Client: What is the target, and where does the binder sit?

Consultant: It is the 3'-phosphoesterase domain of an archaeal DNA ligase D protein. The site is a patch of strands with exposed hydrophobic side chains, bordered by lysines and arginines.

Client: The target sequence is MPIFVVHSHFARNHHYDLRLEFNGALKSWAVPKEPPLNHGVKRLAIQVPNHPLSYAKFQGKIKEGYGKGIVKIWDKGTFKTISKSKNKIEVNFKGRKLKGRYALVLFRKPKQWLFFKEKI

The starting design, a 93-residue minibinder, is EEDDNDYSIKVKAKDENGKEIELNIPYFKKKDENGNEKVEVYFAAIKLDGSLEVLDMYKAIMTLEEAEKKAEEFMKAIKEGKQKEFLEKLKKQ

In silico complex, binder last:
């Protein structure tokens, strides 16, 4: 079953990274604010390059260098794809925090998506 | 496989500095209970000040003709700085 991870990166600007397994890689978005836990919360998600699957297990303190800060796994689990197209991804998350039906919808090309929990 | 299912109505506007920006109003084909063709369309109000923060979003199911008309109205609302008022009107329907 495909995996997902949400990294929380405590650096100068705290942000989140949403990563979804598709075709052996992690399709990835930077999320400046905490991912939505309720259907009323809408987030900007900025698509970034895909990451290797092995990165899903990464966490730790980056003490020096350009990515300095603390990277923690904020959530992880599996997901089912409900639908996927170029501009819309709907998934059912089975995580500890992200649970249920969520959508990513591209609203400003090429890389700016809406990220939100759907009403069921 | 469907031919992307990815459609958008493009809206060109200017930010507060006069810089041209292009926004998409994405829509996706749906069928209602009777098999009639509809679209699921997404309107989002965003800050145009470079932060691009999402202020609000409204999802609706309507005909494509209605979505195109509402997209034109939304474009006017963006140019007048009234995105949120537009979304509030949609939510009251």
């Amino acid at each position: 079953m495909p995996i997902f991870v949400v990294h929380s990166h405590f650096a100068r600007n705290h942000h989140y990274d949403l990563r979804l397994e598709f075709n052996g890689a992690l399709k990835s978005w930077a999320v400046p604010k905490e991912p939505p836990l309720n259907h009323g919360v809408k987030r900007l998600a900025i698509q970034v390059p895909n990451h290797p699957l092995s990165y899903a297990k990464f966490q730790g303190k980056i003490k020096e260098g350009y990515g300095k800060g603390i990277v923690k796994i904020w959530d992880k689990g599996t997901f089912k794809t409900i639908s996927k197209s170029k501009n819309k991804i709907e998934v059912n998350f089975k995580g500890r925090k992200l649970k249920g039906r969520y959508a990513l919808v591209l609203f400003r090309k090429p890389k700016q998506w809406l990220f939100f929990k759907e009403k069921i | 496989e469907e031919d992307d299912n990815d459609y958008s109505i493009k809206v060109k506007a200017k930010d507060e500095n006069g810089k041209e920006i292009e926004l998409n109003i994405p829509y996706f084909k749906k069928k209602d209970e009777n098999g009639n063709e509809k679209v699921e369309v997404y309107f989002a109000a965003i800050k145009l000040d470079g932060s691009l923060e999402v202020l609000d979003m409204y999802k609706a199911i309507m005909t494509l003709e209605e979505a195109e008309k509402k997209a034109e109205e939304f474009m006017k609302a963006i140019k007048e700085g009234k995105q949120k008022e537009f979304l509030e009107k949609l939510k009251k329907q």

How do they meet?

Consultant: The binder's strands cover target Val105, Phe107, Leu114 and Phe116, with polar contacts around the rim. All structures and binding changes here are computed, and none is confirmed by measurement.

Client: Each design alters the best design so far and is compared with it. What does P26A+E40N+Y42H do?

Consultant: The predicted effect is negative, and no reliable pose emerges. Binder Pro26 and Tyr42 originally rest on target Val105, while Glu40 and Tyr42 form a salt bridge and a hydrogen bond with target Lys88. The swaps may weaken both patches.

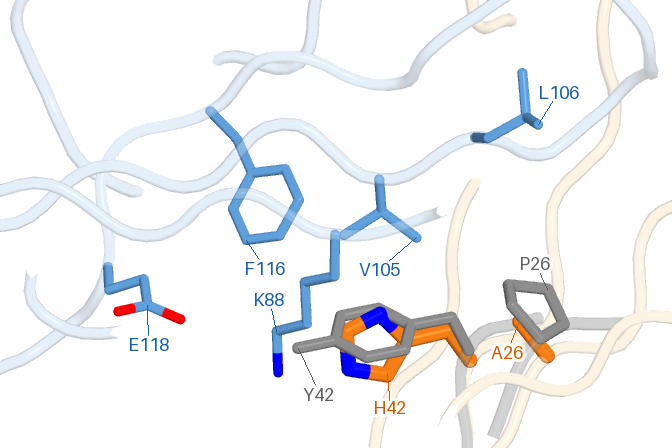
Y42H and P26A near target Lys88, Val105 and Phe116, with old side chains gray, new ones orange and target residues blue. Only one of the repeated predictions is pictured each time, with dashes for its possible hydrogen bonds; the text counts only contacts that most of the models share.

Client: What about L52G+E72K+F74Y?

Consultant: It is predicted to be strongly beneficial and becomes the best design so far. Loop residue Leu52 lies against target Arg108, whereas glycine only grazes target Leu44, Phe107 and Gln112. Neither helix swap makes a lasting contact. Binder Asp6 trades its hydrogen bonds for a salt bridge to target Lys109. Removing bulk may let the binder settle differently, but no swap can be credited individually.

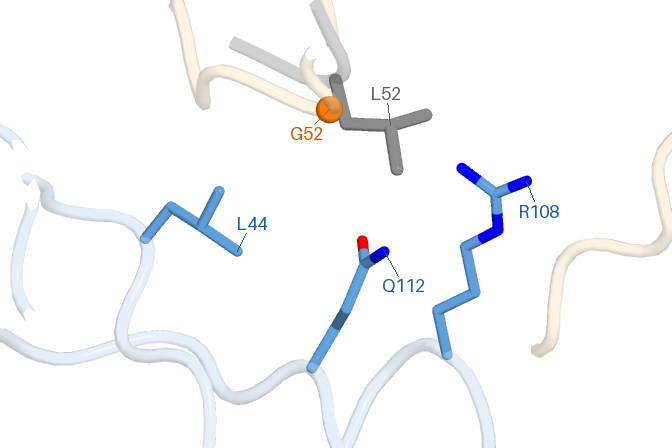
L52G with target Leu44, Arg108 and Gln112.

Client: And E16K+K84E+L87I?

Consultant: The predicted effect is strongly negative. These loop and helix positions have no steady target contact before or after. Binder Asp6 loses its bridge to target Lys109, so the cause may be indirect.

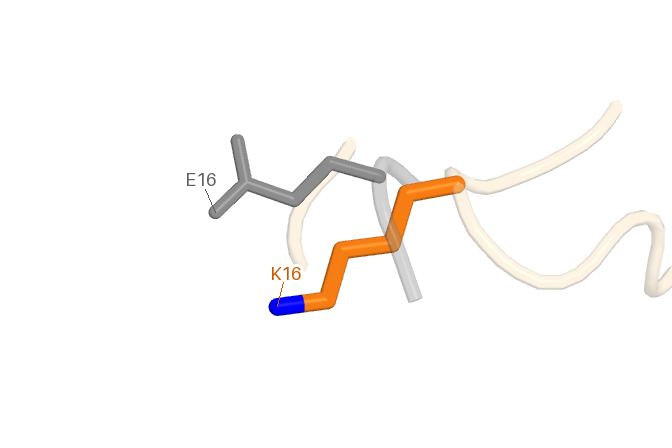
E16K, with no target residue close enough to show.

Client: How does Y42H fare alone?

Consultant: It is predicted to be strongly deleterious, leaving no dependable pose. From its strand, Tyr42 covers target Val105, Leu114 and Phe116 and hydrogen-bonds to Lys88. Histidine, smaller and more polar, probably fills that space poorly.

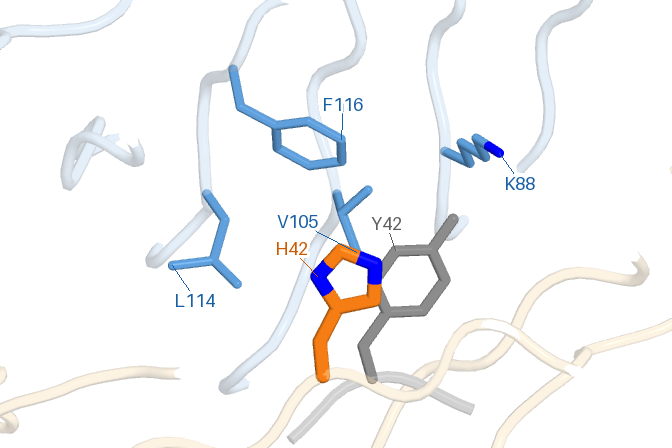
Y42H with target Lys88, Val105, Leu114 and Phe116.

Client: What follows from M75L?

Consultant: It is predicted to be neutral and is not kept. Neither side chain at this helix position engages the target. Binder Asp6 exchanges its salt bridge for hydrogen bonds to target Ser85, Lys86 and Asn87, perhaps an even trade.

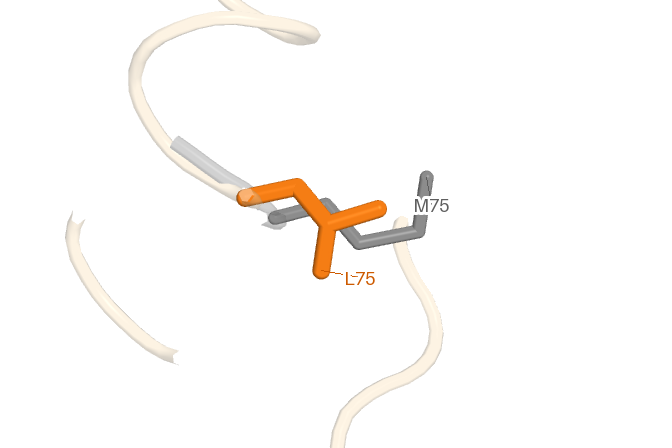
M75L, with no target residue nearby.

Client: What about D6S+N24M+P26M?

Consultant: The effect is predicted to be strongly negative, with no trustworthy pose. Serine cannot keep Asp6's salt bridge to target Lys109. Binder Asn24 pairs its backbone with target Phe107, and Pro26 sits on Val105 and Phe107, so the methionines may also unsettle that strand.

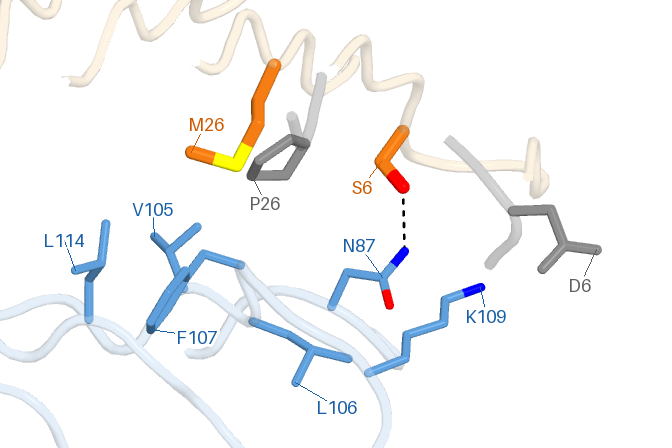
P26M and D6S near target Asn87, Val105, Phe107 and Lys109.

Client: And I61F?

Consultant: That swap is predicted to be strongly deleterious. Neither residue at this strand position holds a target contact, yet binder Asp6, Tyr42 and Glu53 each lose one. The larger ring might shift the binder's own packing.

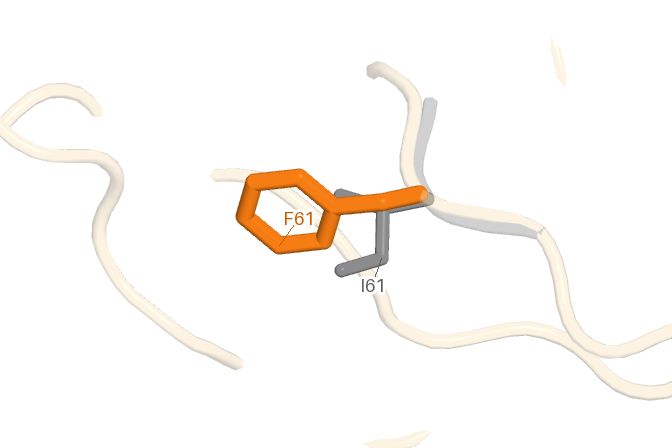
I61F, with no target residue in range.

Client: What does D6L do?

Consultant: Its predicted effect is strongly negative, and the pose becomes uncertain. Leucine resembles aspartate in size but can neither pair with target Lys109 nor form side-chain hydrogen bonds. This loop position appears to need polar contacts.

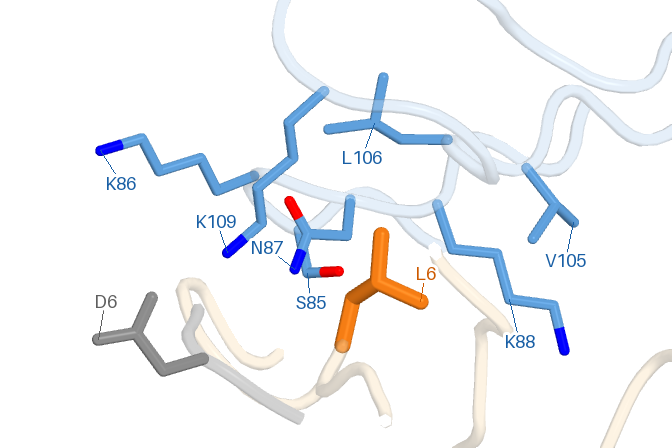
D6L with target Ser85, Lys86, Asn87 and Lys109.

Client: How about P26A+A44S+M57Q?

Consultant: Together they are predicted to be strongly deleterious, without a reliable pose. On the binder's strands, Pro26 covers target Val105 and Phe107, Ala44 brushes Leu114, and Met57 lies on Lys42, Leu114 and Phe116. Smaller or more polar residues probably suit this greasy surface less.

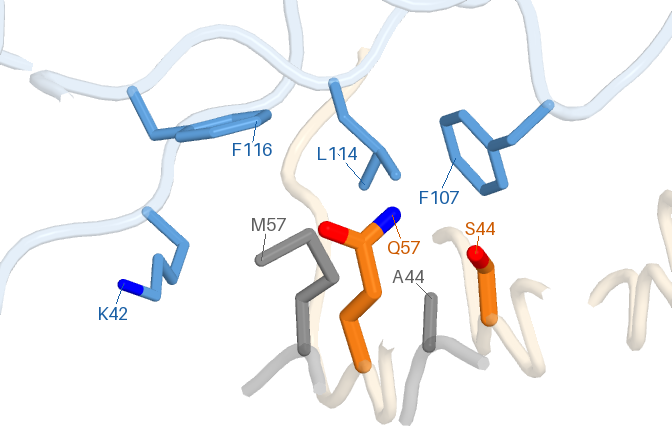
M57Q and A44S with target Lys42, Phe107, Leu114 and Phe116.

Client: What comes of I25Q+I61F+K79E?

Consultant: The predicted effect is strongly positive, making this the best design so far. Where Ile25 has no steady contact, glutamine hydrogen-bonds to the backbone of target Phe107. Binder Ser8 and Asn24 now engage target Lys109, and Pro26 shifts from Val105 to Leu106. Phe61 and Glu79 make no lasting contact. Since I61F alone is unfavorable, its partners probably matter, though neither is isolated.

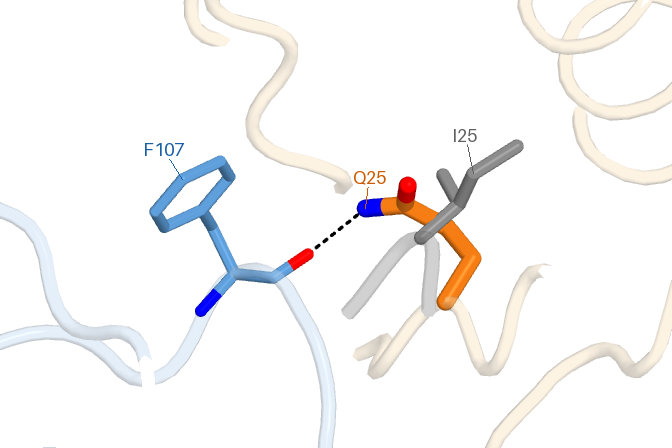
I25Q with target Phe107.

Client: And Y74L?

Consultant: It is predicted to be strongly deleterious, and no convincing pose remains. Helix residue Tyr74 by now hydrogen-bonds to target Arg108. Leucine lacks both the hydroxyl and the ring's reach, which may explain the loss.

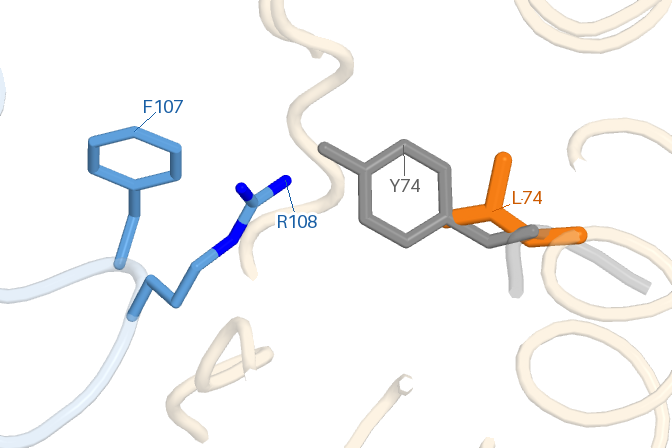
Y74L with target Phe107 and Arg108.

Client: What about N24W+Q25S+M57K?

Consultant: A strongly negative effect is predicted, with the pose unresolved. Binder Asn24 and Gln25 bond to the backbone of target Lys109 and Phe107; tryptophan may crowd that edge, and serine may fall short. Lysine also puts positive charge where Met57 meets target Lys42, Leu114 and Phe116.

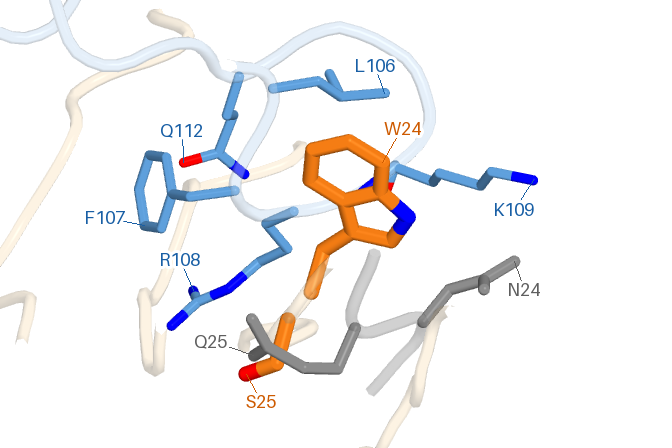
N24W and Q25S with target Phe107, Arg108 and Lys109.

Client: How does P26M+F28M+I46L fare?

Consultant: The combination is predicted to be strongly deleterious and yields no dependable pose. Binder Pro26 nestles against target Leu106 through Lys109, Phe28 against Asn87, Lys88 and Val105, and Ile46 against Phe107. These strand positions stay hydrophobic, so shape probably matters too.

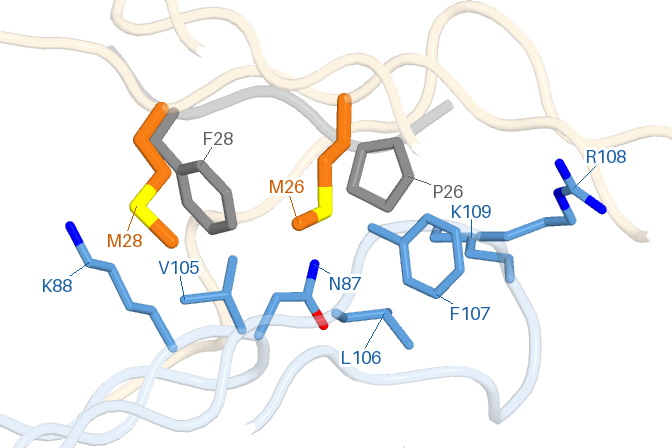
P26M and F28M with target Asn87, Lys88, Val105 and Phe107.

Client: And E2M+S8D+I78M?

Consultant: The predicted effect is strongly negative. Yet binder Met2 gains packing on target Lys88, Asp8 adds a salt bridge to Lys109, and Met78 leans more firmly on Arg108. Those gains may not repay the loss of binder Asn24's backbone bond to Lys109, Asp6's bridge to Lys86 and Leu23's contact with Arg108.

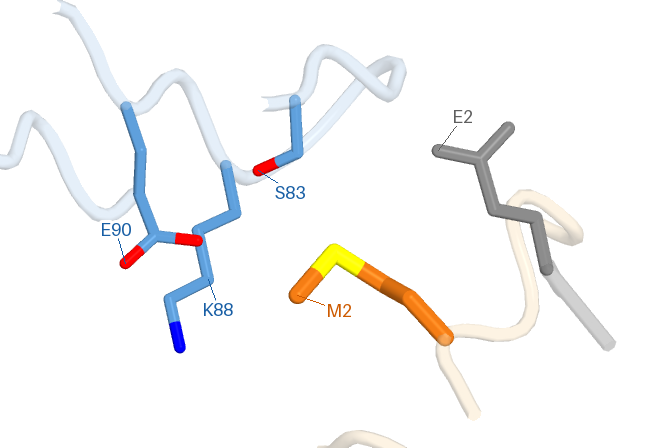
E2M with target Ser83, Lys88 and Glu90.

Client: What does E16K do alone?

Consultant: It is predicted to be beneficial and gives the best design so far. Neither residue at this loop position contacts the target steadily, but binder Ile78 now packs against target Arg108 and Gln83 hydrogen-bonds to it. The contacts do not show how the swap causes that. Its earlier unfavorable appearance involves other swaps and a different background.

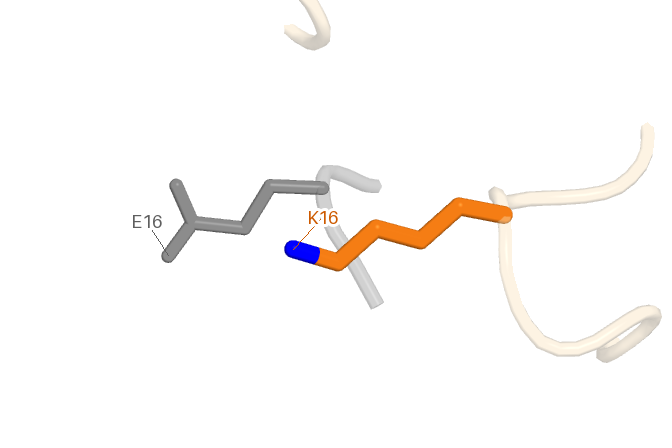
E16K, with no target residue within view.

Client: What about D4E+D6I+P26F?

Consultant: The effect is predicted to be strongly negative, with no credible pose. Binder Asp4 only skims target Lys86, but Asp6 bridges Lys86 and Lys109 and hydrogen-bonds to Asn87, which isoleucine cannot do. Phenylalanine may also be too bulky for Pro26's place.

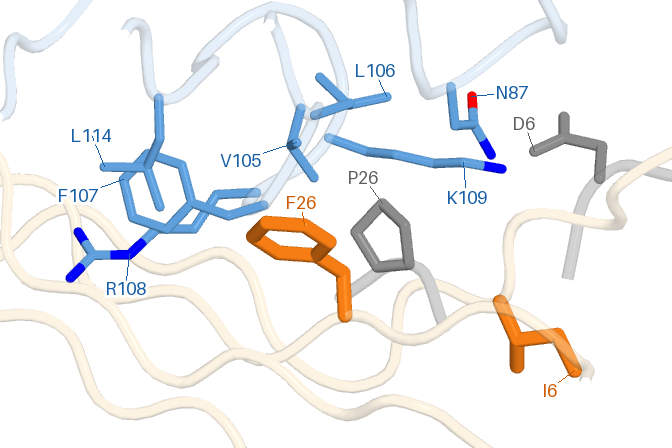
P26F and D6I near target Asn87, Leu106, Phe107 and Lys109.

Client: And P26Y+G52E+I78Q?

Consultant: These are predicted to be strongly deleterious, again without a settled pose. Tyrosine enlarges Pro26 against target Leu106 through Lys109, glutamate adds bulk and charge where Gly52 skirts target Pro32 and Leu44, and glutamine replaces Ile78's hydrophobic contact with Arg108. Any of them could be responsible.

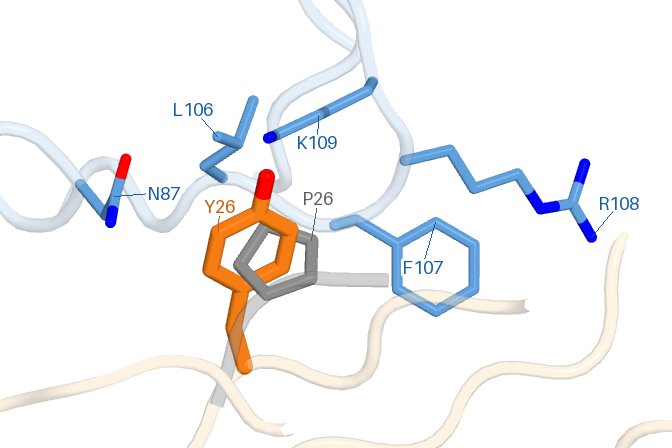
P26Y with target Leu106, Phe107, Arg108 and Lys109.

Client: What happens with Y42M?

Consultant: The predicted effect is strongly negative. Methionine keeps Tyr42's contacts with target Val105 and Leu114 and adds Phe107 and Phe116, so the contacts do not explain it. Given the histidine result, tyrosine's large, rigid ring may be what fits.

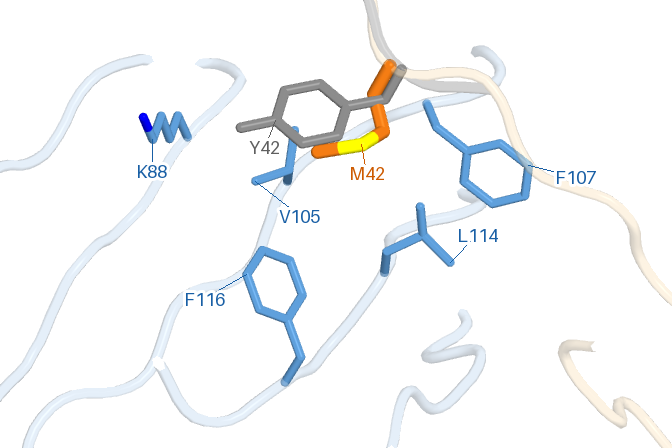
Y42M with target Val105, Phe107, Leu114 and Phe116.

Client: Which design is best overall?

Consultant: The one carrying E16K+I25Q+L52G+I61F+E72K+F74Y+K79E. It is predicted to bind far better than the start, with a confidently modelled interface.

Its sequence is EEDDNDYSIKVKAKDKNGKEIELNQPYFKKKDENGNEKVEVYFAAIKLDGSGEVLDMYKAFMTLEEAEKKAKEYMKAIEEGKQKEFLEKLKKQ

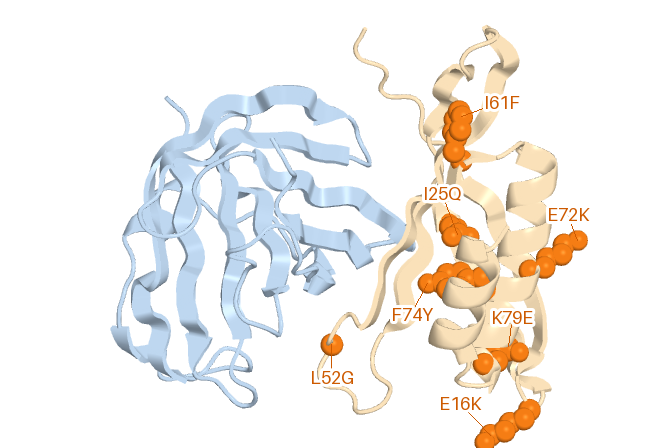
The final complex, with the target pale blue, the binder pale orange and side chains that differ from the start as orange spheres.

Client: So what does this target want from a binder?

Consultant: The predictions favor a close-fitting hydrophobic center with a polar rim. Binder Phe28, Tyr42, Ala44, Ile46, Val54 and Met57 cover target Val105, Phe107, Leu114 and Phe116, while Pro26 and the backbone of Asn24 hold the stretch from Leu106 to Lys109. At the rim, acidic Asp6 meets target Lys86 and Lys109, and binder Tyr74, Ile78 and Gln83 gather around target Arg108.

Single swaps give the firmest support to aspartate at binder position 6 and tyrosine at 42 and 74, and lysine at 16 is favored without any direct contact. Proline at 26, glutamine at 25, glycine at 52 and methionine at 57 also look favorable, but their evidence comes only from combined swaps.

The predictions argue against hydrophobic residues at position 6, smaller replacements for either tyrosine and, less certainly, polar residues in the center. Avoid adding contacts at the expense of the backbone pairing, or assuming that positions away from the interface are free to change.